Side-chain replacements in a minibinder against an Acinetobacter VOC family protein

The target is a VOC family protein from Acinetobacter.

Target sequence: MRTRPRYFIYKGNLADMSNCFHLAYNVRDLNQCRDFYTKVLGCIEGRSTKTWIDLNFFGHQLSLHLGEPFSVSNTGLVDKYKVPMPHLGLILPMKEWEKLAQNLVAHHIQFIIPPSIRFKGKPGEQAIMFFSDPSGNPIEIKGFSNMTSIFAK

Starting binder sequence: DNAFAKKLASFGVENGTDENSYLYARLALSLYNVSEKELEKAAEKVIKVIKSGDEKEAKALAKELKKLDKDVGDAAEDLMKEVFKARKEKAKKQ

The predicted pose of the binder on its target:
Amino acid sequence: MRTRPRYFIYKGNLADMSNCFHLAYNVRDLNQCRDFYTKVLGCIEGRSTKTWIDLNFFGHQLSLHLGEPFSVSNTGLVDKYKVPMPHLGLILPMKEWEKLAQNLVAHHIQFIIPPSIRFKGKPGEQAIMFFSDPSGNPIEIKGFSNMTSIFAK
Amino acid sequence: DNAFAKKLASFGVENGTDENSYLYARLALSLYNVSEKELEKAAEKVIKVIKSGDEKEAKALAKELKKLDKDVGDAAEDLMKEVFKARKEKAKKQ
Repeated sequence: MRTRPRYFIYKGNLADMSNCFHLAYNVRDLNQCRDFYTKVLGCIEGRSTKTWIDLNFFGHQLSLHLGEPFSVSNTGLVDKYKVPMPHLGLILPMKEWEKLAQNLVAHHIQFIIPPSIRFKGKPGEQAIMFFSDPSGNPIEIKGFSNMTSIFAK
Repeated sequence: DNAFAKKLASFGVENGTDENSYLYARLALSLYNVSEKELEKAAEKVIKVIKSGDEKEAKALAKELKKLDKDVGDAAEDLMKEVFKARKEKAKKQ
């Protein structure tokens, strides 16, 4: 049952206005992660208790619960970096990606995959960066100059 | 990673405007993964030129950087041009 349109937070391509993604995972220190997600990533805090927090994560709902984080494993190399699995992903327009990446660099975030361009000059050109929250939960942020390219074949 | 690029990112967060913030980001990011020794200090050189306000120095630096890496040189040129343009416009209002 849907009572409101989805134009309230997410500002990227609005091709799917009817749905909002929900994800939950554990963190080791709720206050430390609250600060990271709100002050570094720019999420907006919603409801919370001593053991969990709801966040507006760029228009999607992310819930952090105090507990042992899920296991992370790496796949093979992508270029010279291993890709952690599973991970949370976000896709931004290129200029927003650049601004977020600058802010992460200014905060001295230690990247798993540093900010870089993939498929430069090709139709699938995209920016990527990969890092972890303070509890080791992996996060990938992609950037596209042309958002209609997200699903290009 | 390049410590001078991190310095430029911080400088851009502190000193950027709505109009030029993305140019600071673009230059800092183009230098973040650079491995060439001559490019490691490029961010520091750009900061010094921005502080000095010397347009001749800026043109010379951009030319030097373009020879080493076109993307870095173009990003540096775009940033310095916009910073100096904004200063000229502000000076006319005073």

All structures and binding changes described here come from computational prediction, not from measurement.

1. Under the replacement of binder Lys6 with Tyr, the interface is predicted to become much stronger. The lysine, in helix 1, lies against target Val105; the tyrosine keeps that contact and also reaches target His108. Binder Ala9 and Ser21 gain contacts with target Gln102 and Lys99, respectively. A broad aromatic ring probably covers the valine and histidine better than a flexible, charged chain. This variant becomes the parent, the design on which further replacements are made.

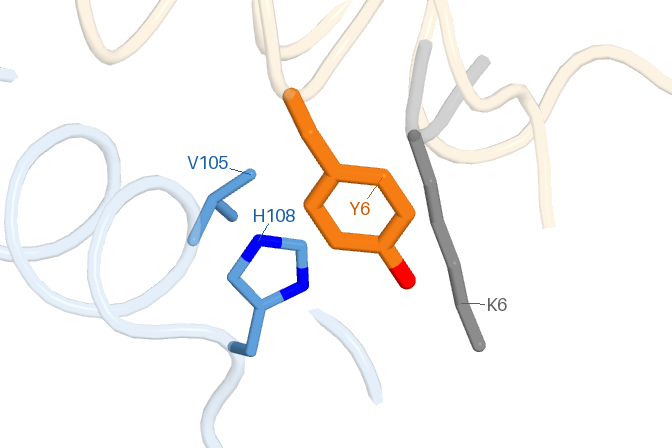
Lys6 to Tyr beside target Val105 and His108, with the old side chain in gray, the new one in orange and target residues in blue. These views use one predicted model apiece and draw its polar contacts as dashes; a bond that most other predictions lack is treated as absent in the text.

2. The next variant carries Ala25 to Gly and Ala28 to Leu, and its predicted binding is stronger than the parent's. Both positions lie in helix 2. Gly25 gives up most of the alanine's contact with target Glu98 and Gln102, while Leu28 rests on target Gln102 and Val105, where the alanine only grazed Gln102. Nearby, binder Tyr22 gains target Glu98 and Lys99, and binder Leu29 loses target Glu98 and Ala101. Removing bulk at one site and adding it a turn later may seat the helix better, though neither replacement can be credited alone. Both are carried forward.

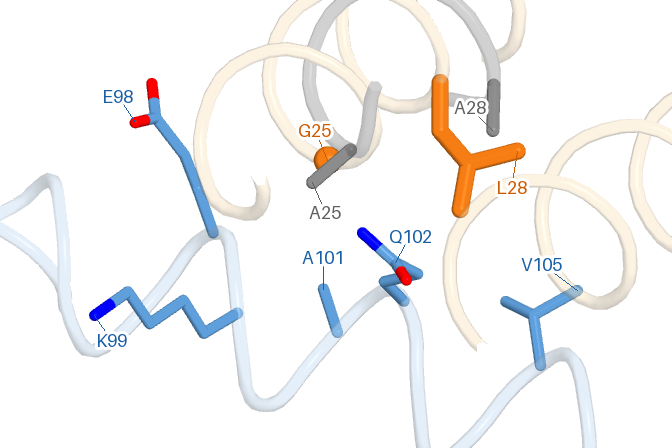
Ala25 to Gly and Ala28 to Leu, with target Glu98, Lys99, Ala101, Gln102 and Val105.

3. Asp1 to Ala, together with Glu14 to Val, greatly weakens predicted affinity. Binder Asp1 only brushes target His108, and the alanine has no persistent contact. Position 14, in helix 1, has none before or after. The binder shifts on the target, but these sparse contacts do not explain so large a loss. The parent is retained.

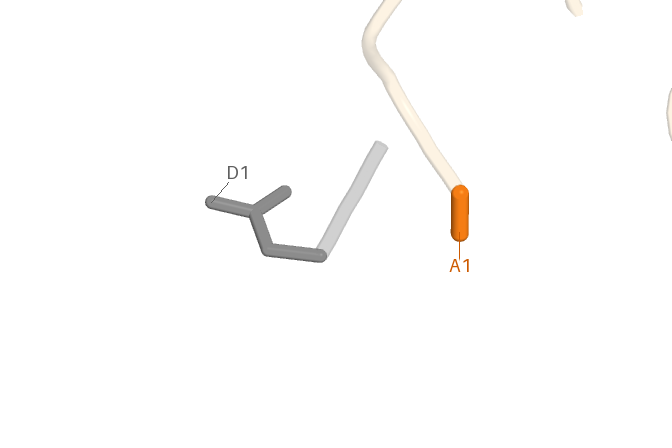
Asp1 to Ala, with the old binder laid onto the new pose and no target residue near enough to draw.

4. The model indicates that Glu14 to Tyr with Asp71 to Ser weakens the interface severely. The variant has no reliably predicted position on the target. In the parent, Asp71 in helix 5 forms a salt bridge with target Lys120, and serine lacks the charge to do so. That is a plausible cause, but this variant and the previous one both remove Glu14, which could matter indirectly. Neither replacement is kept.

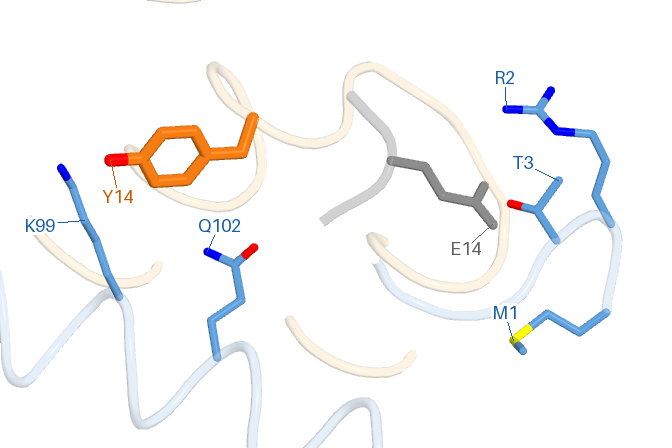
Glu14 to Tyr, with the variant laid onto the earlier design's pose near target Met1, Arg2, Thr3, Lys99 and Gln102.

5. The binder is next modified through Ser30 to Tyr and Glu36 to Asp, and its predicted affinity rises. Ser30, in helix 2, makes no lasting contact, whereas the tyrosine reaches target Ile117. Loop position 36 has no stable contact with either acid. Covering the isoleucine with a ring is the likelier source of the gain, although the replacements are not tested separately. This variant becomes the parent.

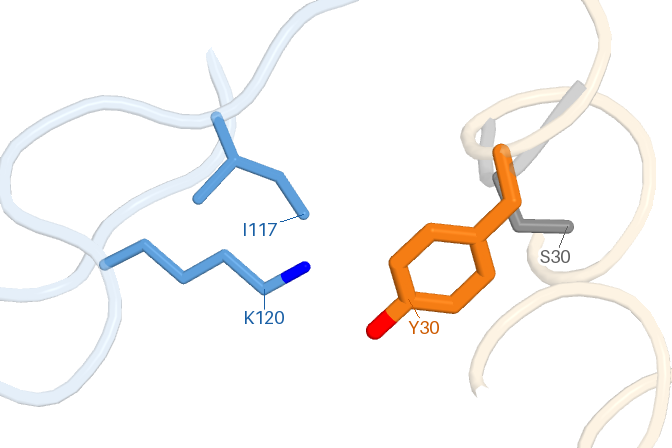
Ser30 to Tyr, with target Ile117 and Lys120.

6. Tyr6 to Lys and Asn33 to Asp, applied together, yield a binder predicted to be much looser. In this parent, Tyr6 contacts target Ala106 and His108 and hydrogen-bonds to the histidine; lysine meets only target Val105. Asn33, in helix 2, hydrogen-bonds to the backbone of target Pro115, while aspartate merely skims target Ile117. Aspartate cannot donate a hydrogen to a backbone carbonyl as an amide can. Reversing the first variant's replacement probably costs something too, so the loss cannot be assigned to Asp33 alone. The parent stands.

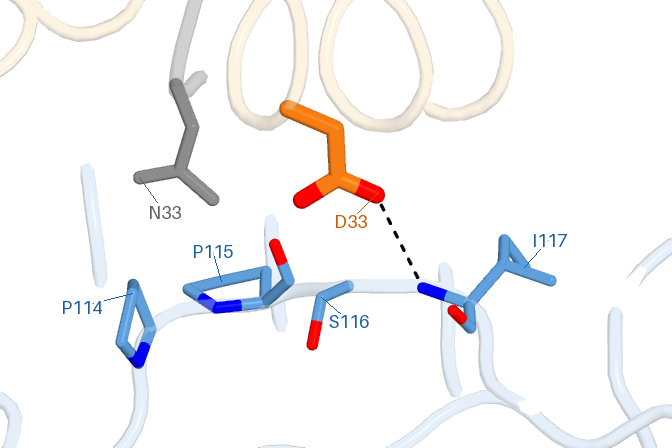
Asn33 to Asp, with target Pro114, Pro115, Ser116 and Ile117.

7. Under Tyr32 to Arg, the interface is expected to become weaker. The tyrosine, in helix 2, lies across target Val105, Phe111, Pro114 and Pro115; arginine retains only the prolines. The backbones of binder Val13 and Ser21 also lose hydrogen bonds to target Gln102. This nonpolar patch appears better suited to an aromatic ring than to a charged group that prefers water. Tyr32 stays.

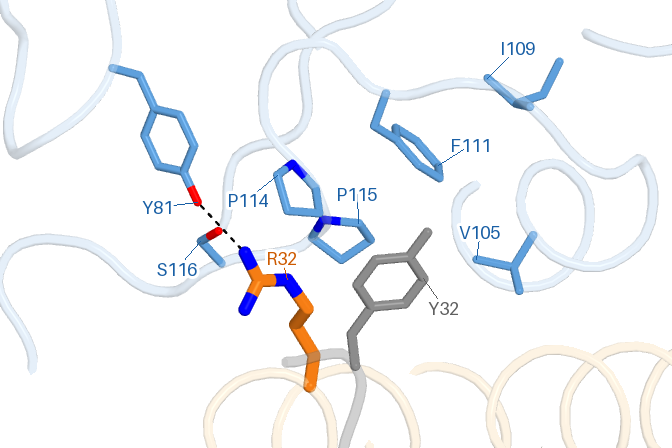
Tyr32 to Arg, with target Tyr81, Val105, Ile109, Phe111, Pro114, Pro115 and Ser116.

8. For the variant with Ala9 to Phe and Asn33 to Gly, computed binding is far weaker than the parent's. Ala9, in helix 1, nestles against target Gln102, Val105 and Ala106, and phenylalanine loses Ala106. Glycine has no side chain to hydrogen-bond to the backbone of target Pro115. Binder Leu28 picks up target Ala101, evidently without compensating. Crowding at position 9, the missing bond or glycine's poor helix-forming tendency could each contribute. The variant is set aside.

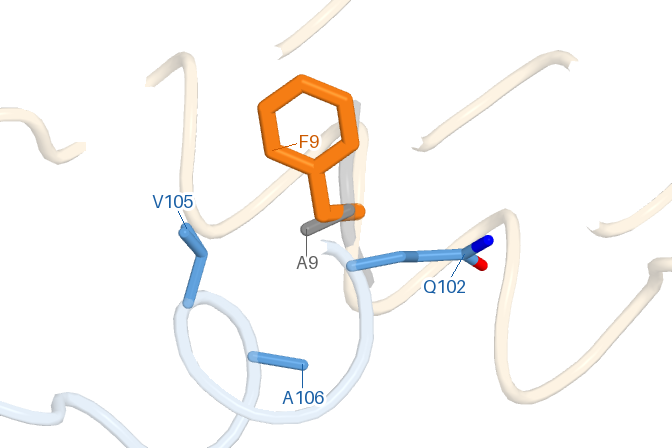
Ala9 to Phe, with target Gln102, Val105 and Ala106.

9. Ser21 to Asp, combined with Arg26 to Lys, lowers predicted affinity. In helix 2, Ser21 hydrogen-bonds to target Gln102 through both side chain and backbone; aspartate trades these bonds for a salt bridge with target Lys99. Lys26 still touches target Glu98 but lacks the arginine's salt bridge, and binder Tyr6 loses its hydrogen bond to target His108. The new ion pair apparently does not repay these losses, and preserving a charge does not guarantee preserving its interaction. The parent is unchanged.

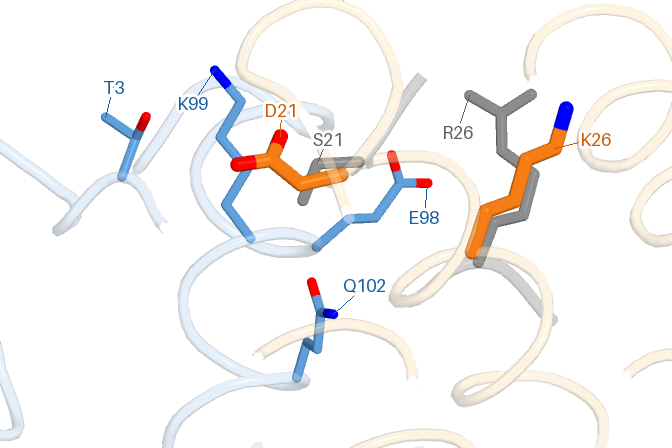
Ser21 to Asp and Arg26 to Lys, with target Thr3, Glu98, Lys99 and Gln102.

10. According to the model, Gly12 to Asn with Ser21 to Arg greatly weakens the interface. Asn12, in helix 1, hydrogen-bonds to target Gln102, which glycine hardly reaches. Arg21 lies against target Lys99 and Gln102 but lacks the serine's hydrogen bonds. Binder Ala9 loses Gln102, and binder Tyr6 again loses its bond to target His108. The larger side chains may crowd the glutamine, and arginine brings positive charge close to a lysine. Neither is kept.

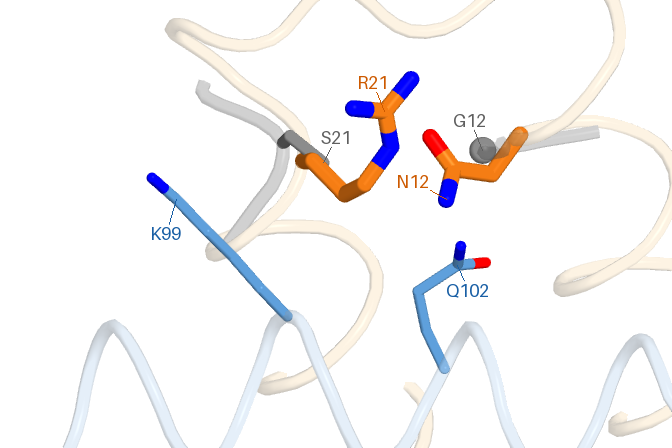
Ser21 to Arg and Gly12 to Asn, with target Lys99 and Gln102.

11. With Ser10 to Ala and Tyr24 to Arg, predicted affinity falls steeply. No dependable binding arrangement emerges, so the new contacts are unknown. In the parent, Ser10 in helix 1 has only glancing contact with target Ala106, while Tyr24 in helix 2 leans on target Gln102. Exchanging that ring for a charged chain seems the more disruptive step, but the pair does not establish this. The parent is retained.

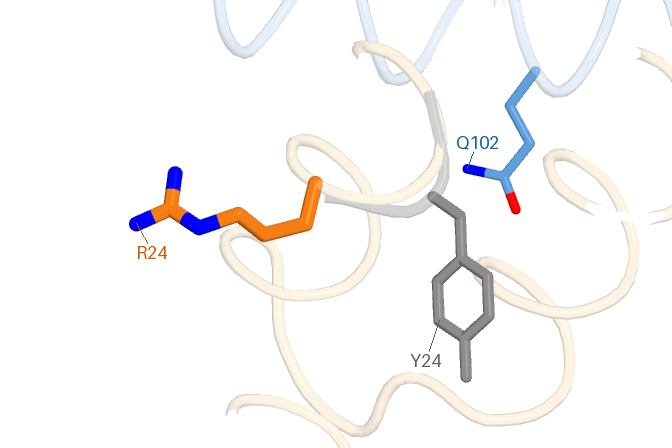
Tyr24 to Arg, with the variant laid onto the earlier design's pose beside target Gln102.

12. Tyr22 to Asp yields a looser binder in the prediction. The tyrosine, in helix 2, lies along target Lys95, Glu98 and Lys99. Aspartate still touches the lysines but places its negative charge near the glutamate. The lysines might seem to invite an acid, yet repulsion from Glu98 and the loss of the ring's surface probably outweigh any attraction. Tyr22 stays.

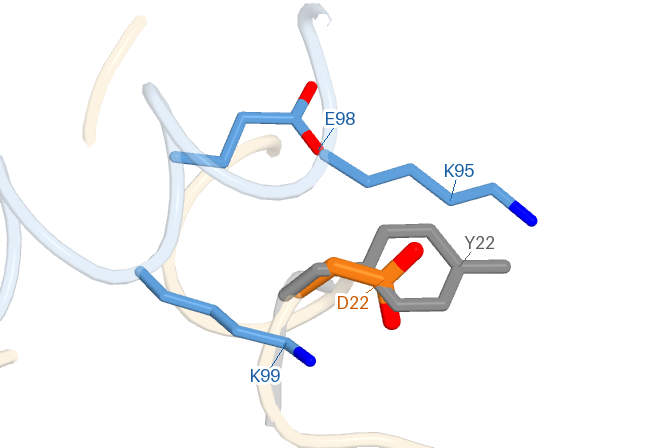
Tyr22 to Asp, with target Lys95, Glu98 and Lys99.

13. Under Gly25 to Phe, the interface is predicted to become far weaker. The glycine lies just within reach of target Glu98 and Gln102, and with phenylalanine the model finds no convincing placement of the binder. Since the starting design accommodates alanine here, the likely explanation is that helix 2 passes too close to the target to admit a large ring. Gly25 is kept.

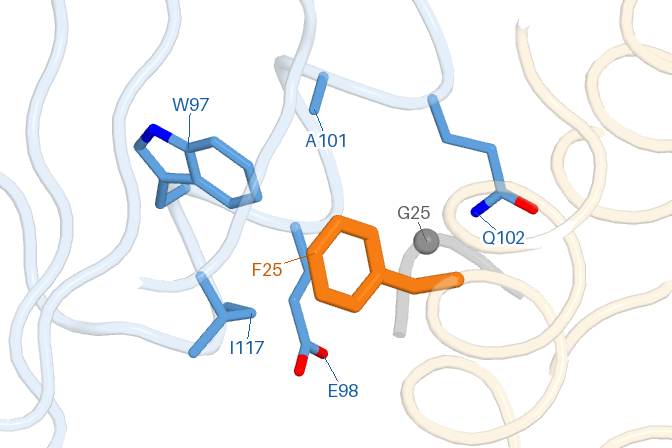
Gly25 to Phe, with target Trp97, Glu98, Ala101, Gln102 and Ile117.

14. The Ala86 to Leu variant has predicted binding on par with the parent's. This helix 5 position makes no sustained target contact with either side chain. The backbone hydrogen bonds from binder Val13 and Ser21 to target Gln102 disappear without evident cost, which cautions against using them to explain other losses. The replacement is not carried forward.

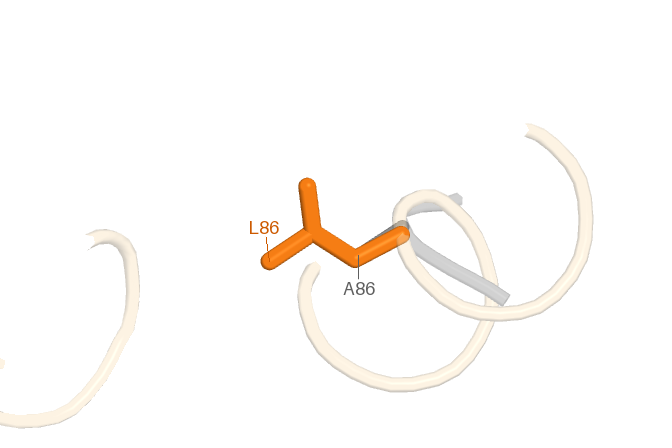
Ala86 to Leu, with no target residue near enough to draw.

15. Lys93 to Ala leaves predicted affinity about as it is. Neither side chain engages the target from this position near the end of helix 5, so the charge appears dispensable for binding. Binder Leu28 regains contact with target Gln102, to no clear benefit. The parent stands.

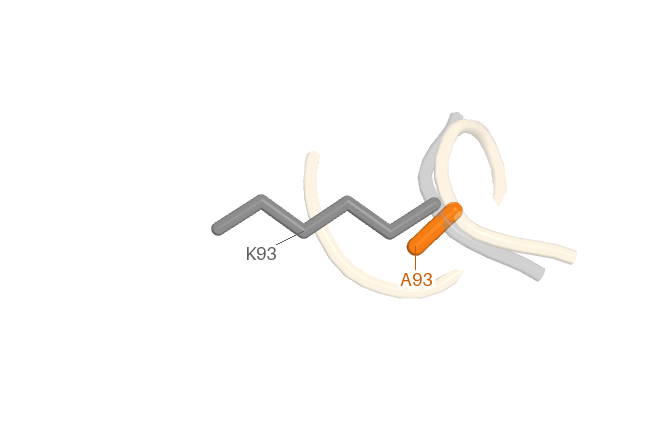
Lys93 to Ala, with no target residue close enough to show.

16. The model indicates that Val34 to Ala strengthens the interface. Position 34, in helix 2, has no regular target contact in either form. Its neighbor Asn33, however, gains contact with target Ser116, and binder Leu28 moves from target Val105 to Gln102. Alanine favors a helix more than the branched valine does and may let this segment settle better, though the contacts offer no direct explanation. This variant becomes the parent.

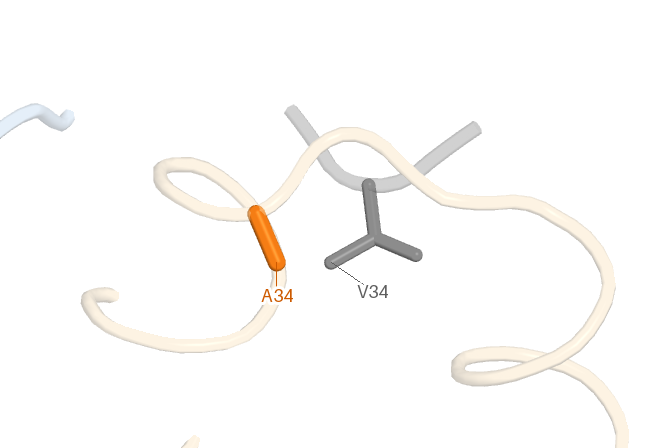
Val34 to Ala, with the old binder laid onto the new pose and no target residue near enough to draw.

17. Through Ala9 to Tyr and Arg26 to Lys, the binder's predicted affinity falls sharply. Its position on the target becomes uncertain. In the parent, Ala9 fits against target Gln102, Val105 and Ala106, and Arg26 forms a salt bridge with target Glu98. The result agrees with earlier variants carrying Phe9 or Lys26 and suggests crowding, a lost ion pair or both, although neither position is ever changed alone. The parent is retained.

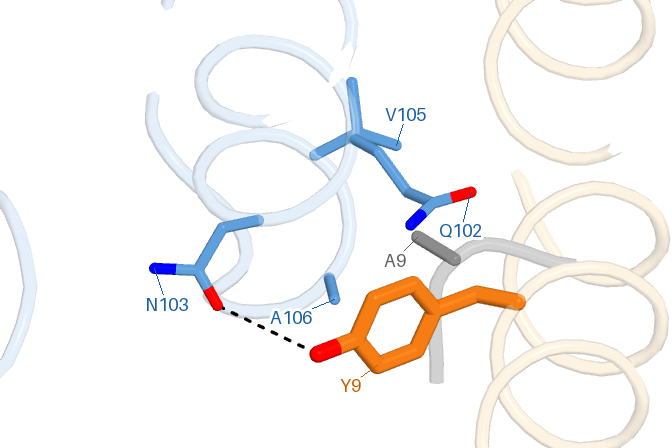
Ala9 to Tyr, with target Gln102, Asn103, Val105 and Ala106.

The best design is therefore variant 16, which is predicted to bind far better than the starting design. It carries Lys6 to Tyr, Ala25 to Gly, Ala28 to Leu, Ser30 to Tyr, Val34 to Ala and Glu36 to Asp, and its interface is modelled with confidence.

Final binder sequence: DNAFAYKLASFGVENGTDENSYLYGRLLLYLYNASDKELEKAAEKVIKVIKSGDEKEAKALAKELKKLDKDVGDAAEDLMKEVFKARKEKAKKQ

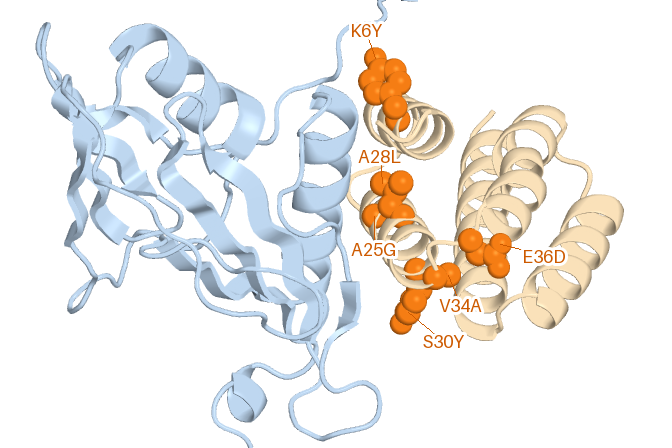
The final complex, with the target in pale blue, the binder in pale orange and side chains that differ from the start as orange spheres.

Against this target, the predictions favor binder helices 1 and 2 lying along the target helix from Lys95 to Ala106 and the segment from Pro114 to Ile117. Single replacements support tyrosine at binder position 6, beside target His108; at 22, along target Lys95, Glu98 and Lys99; and at 32, over target Val105, Pro114 and Pro115. Paired replacements suggest a ring at binder position 30 for target Ile117, and Tyr24 and Leu28 against target Gln102. Binder Leu29, never replaced, adds nonpolar contact with target Trp97, Pro115 to Ile117 and Ala127.

Where the binder approaches closely, the predictions favor small residues: Gly25 and, less certainly, Ala9, Gly12 and Ser21. Alanine is also preferred to valine at binder position 34, apparently indirectly. The polar contacts that seem worth preserving, on the evidence of paired replacements, are binder Arg26 with target Glu98, binder Asp71 with target Lys120, and binder Asn33 with the target backbone, at Ile117 in the final design. The predictions disfavor large rings at binder positions 9 and 25, charged residues in place of the interface tyrosines, and especially an acid facing target Glu98.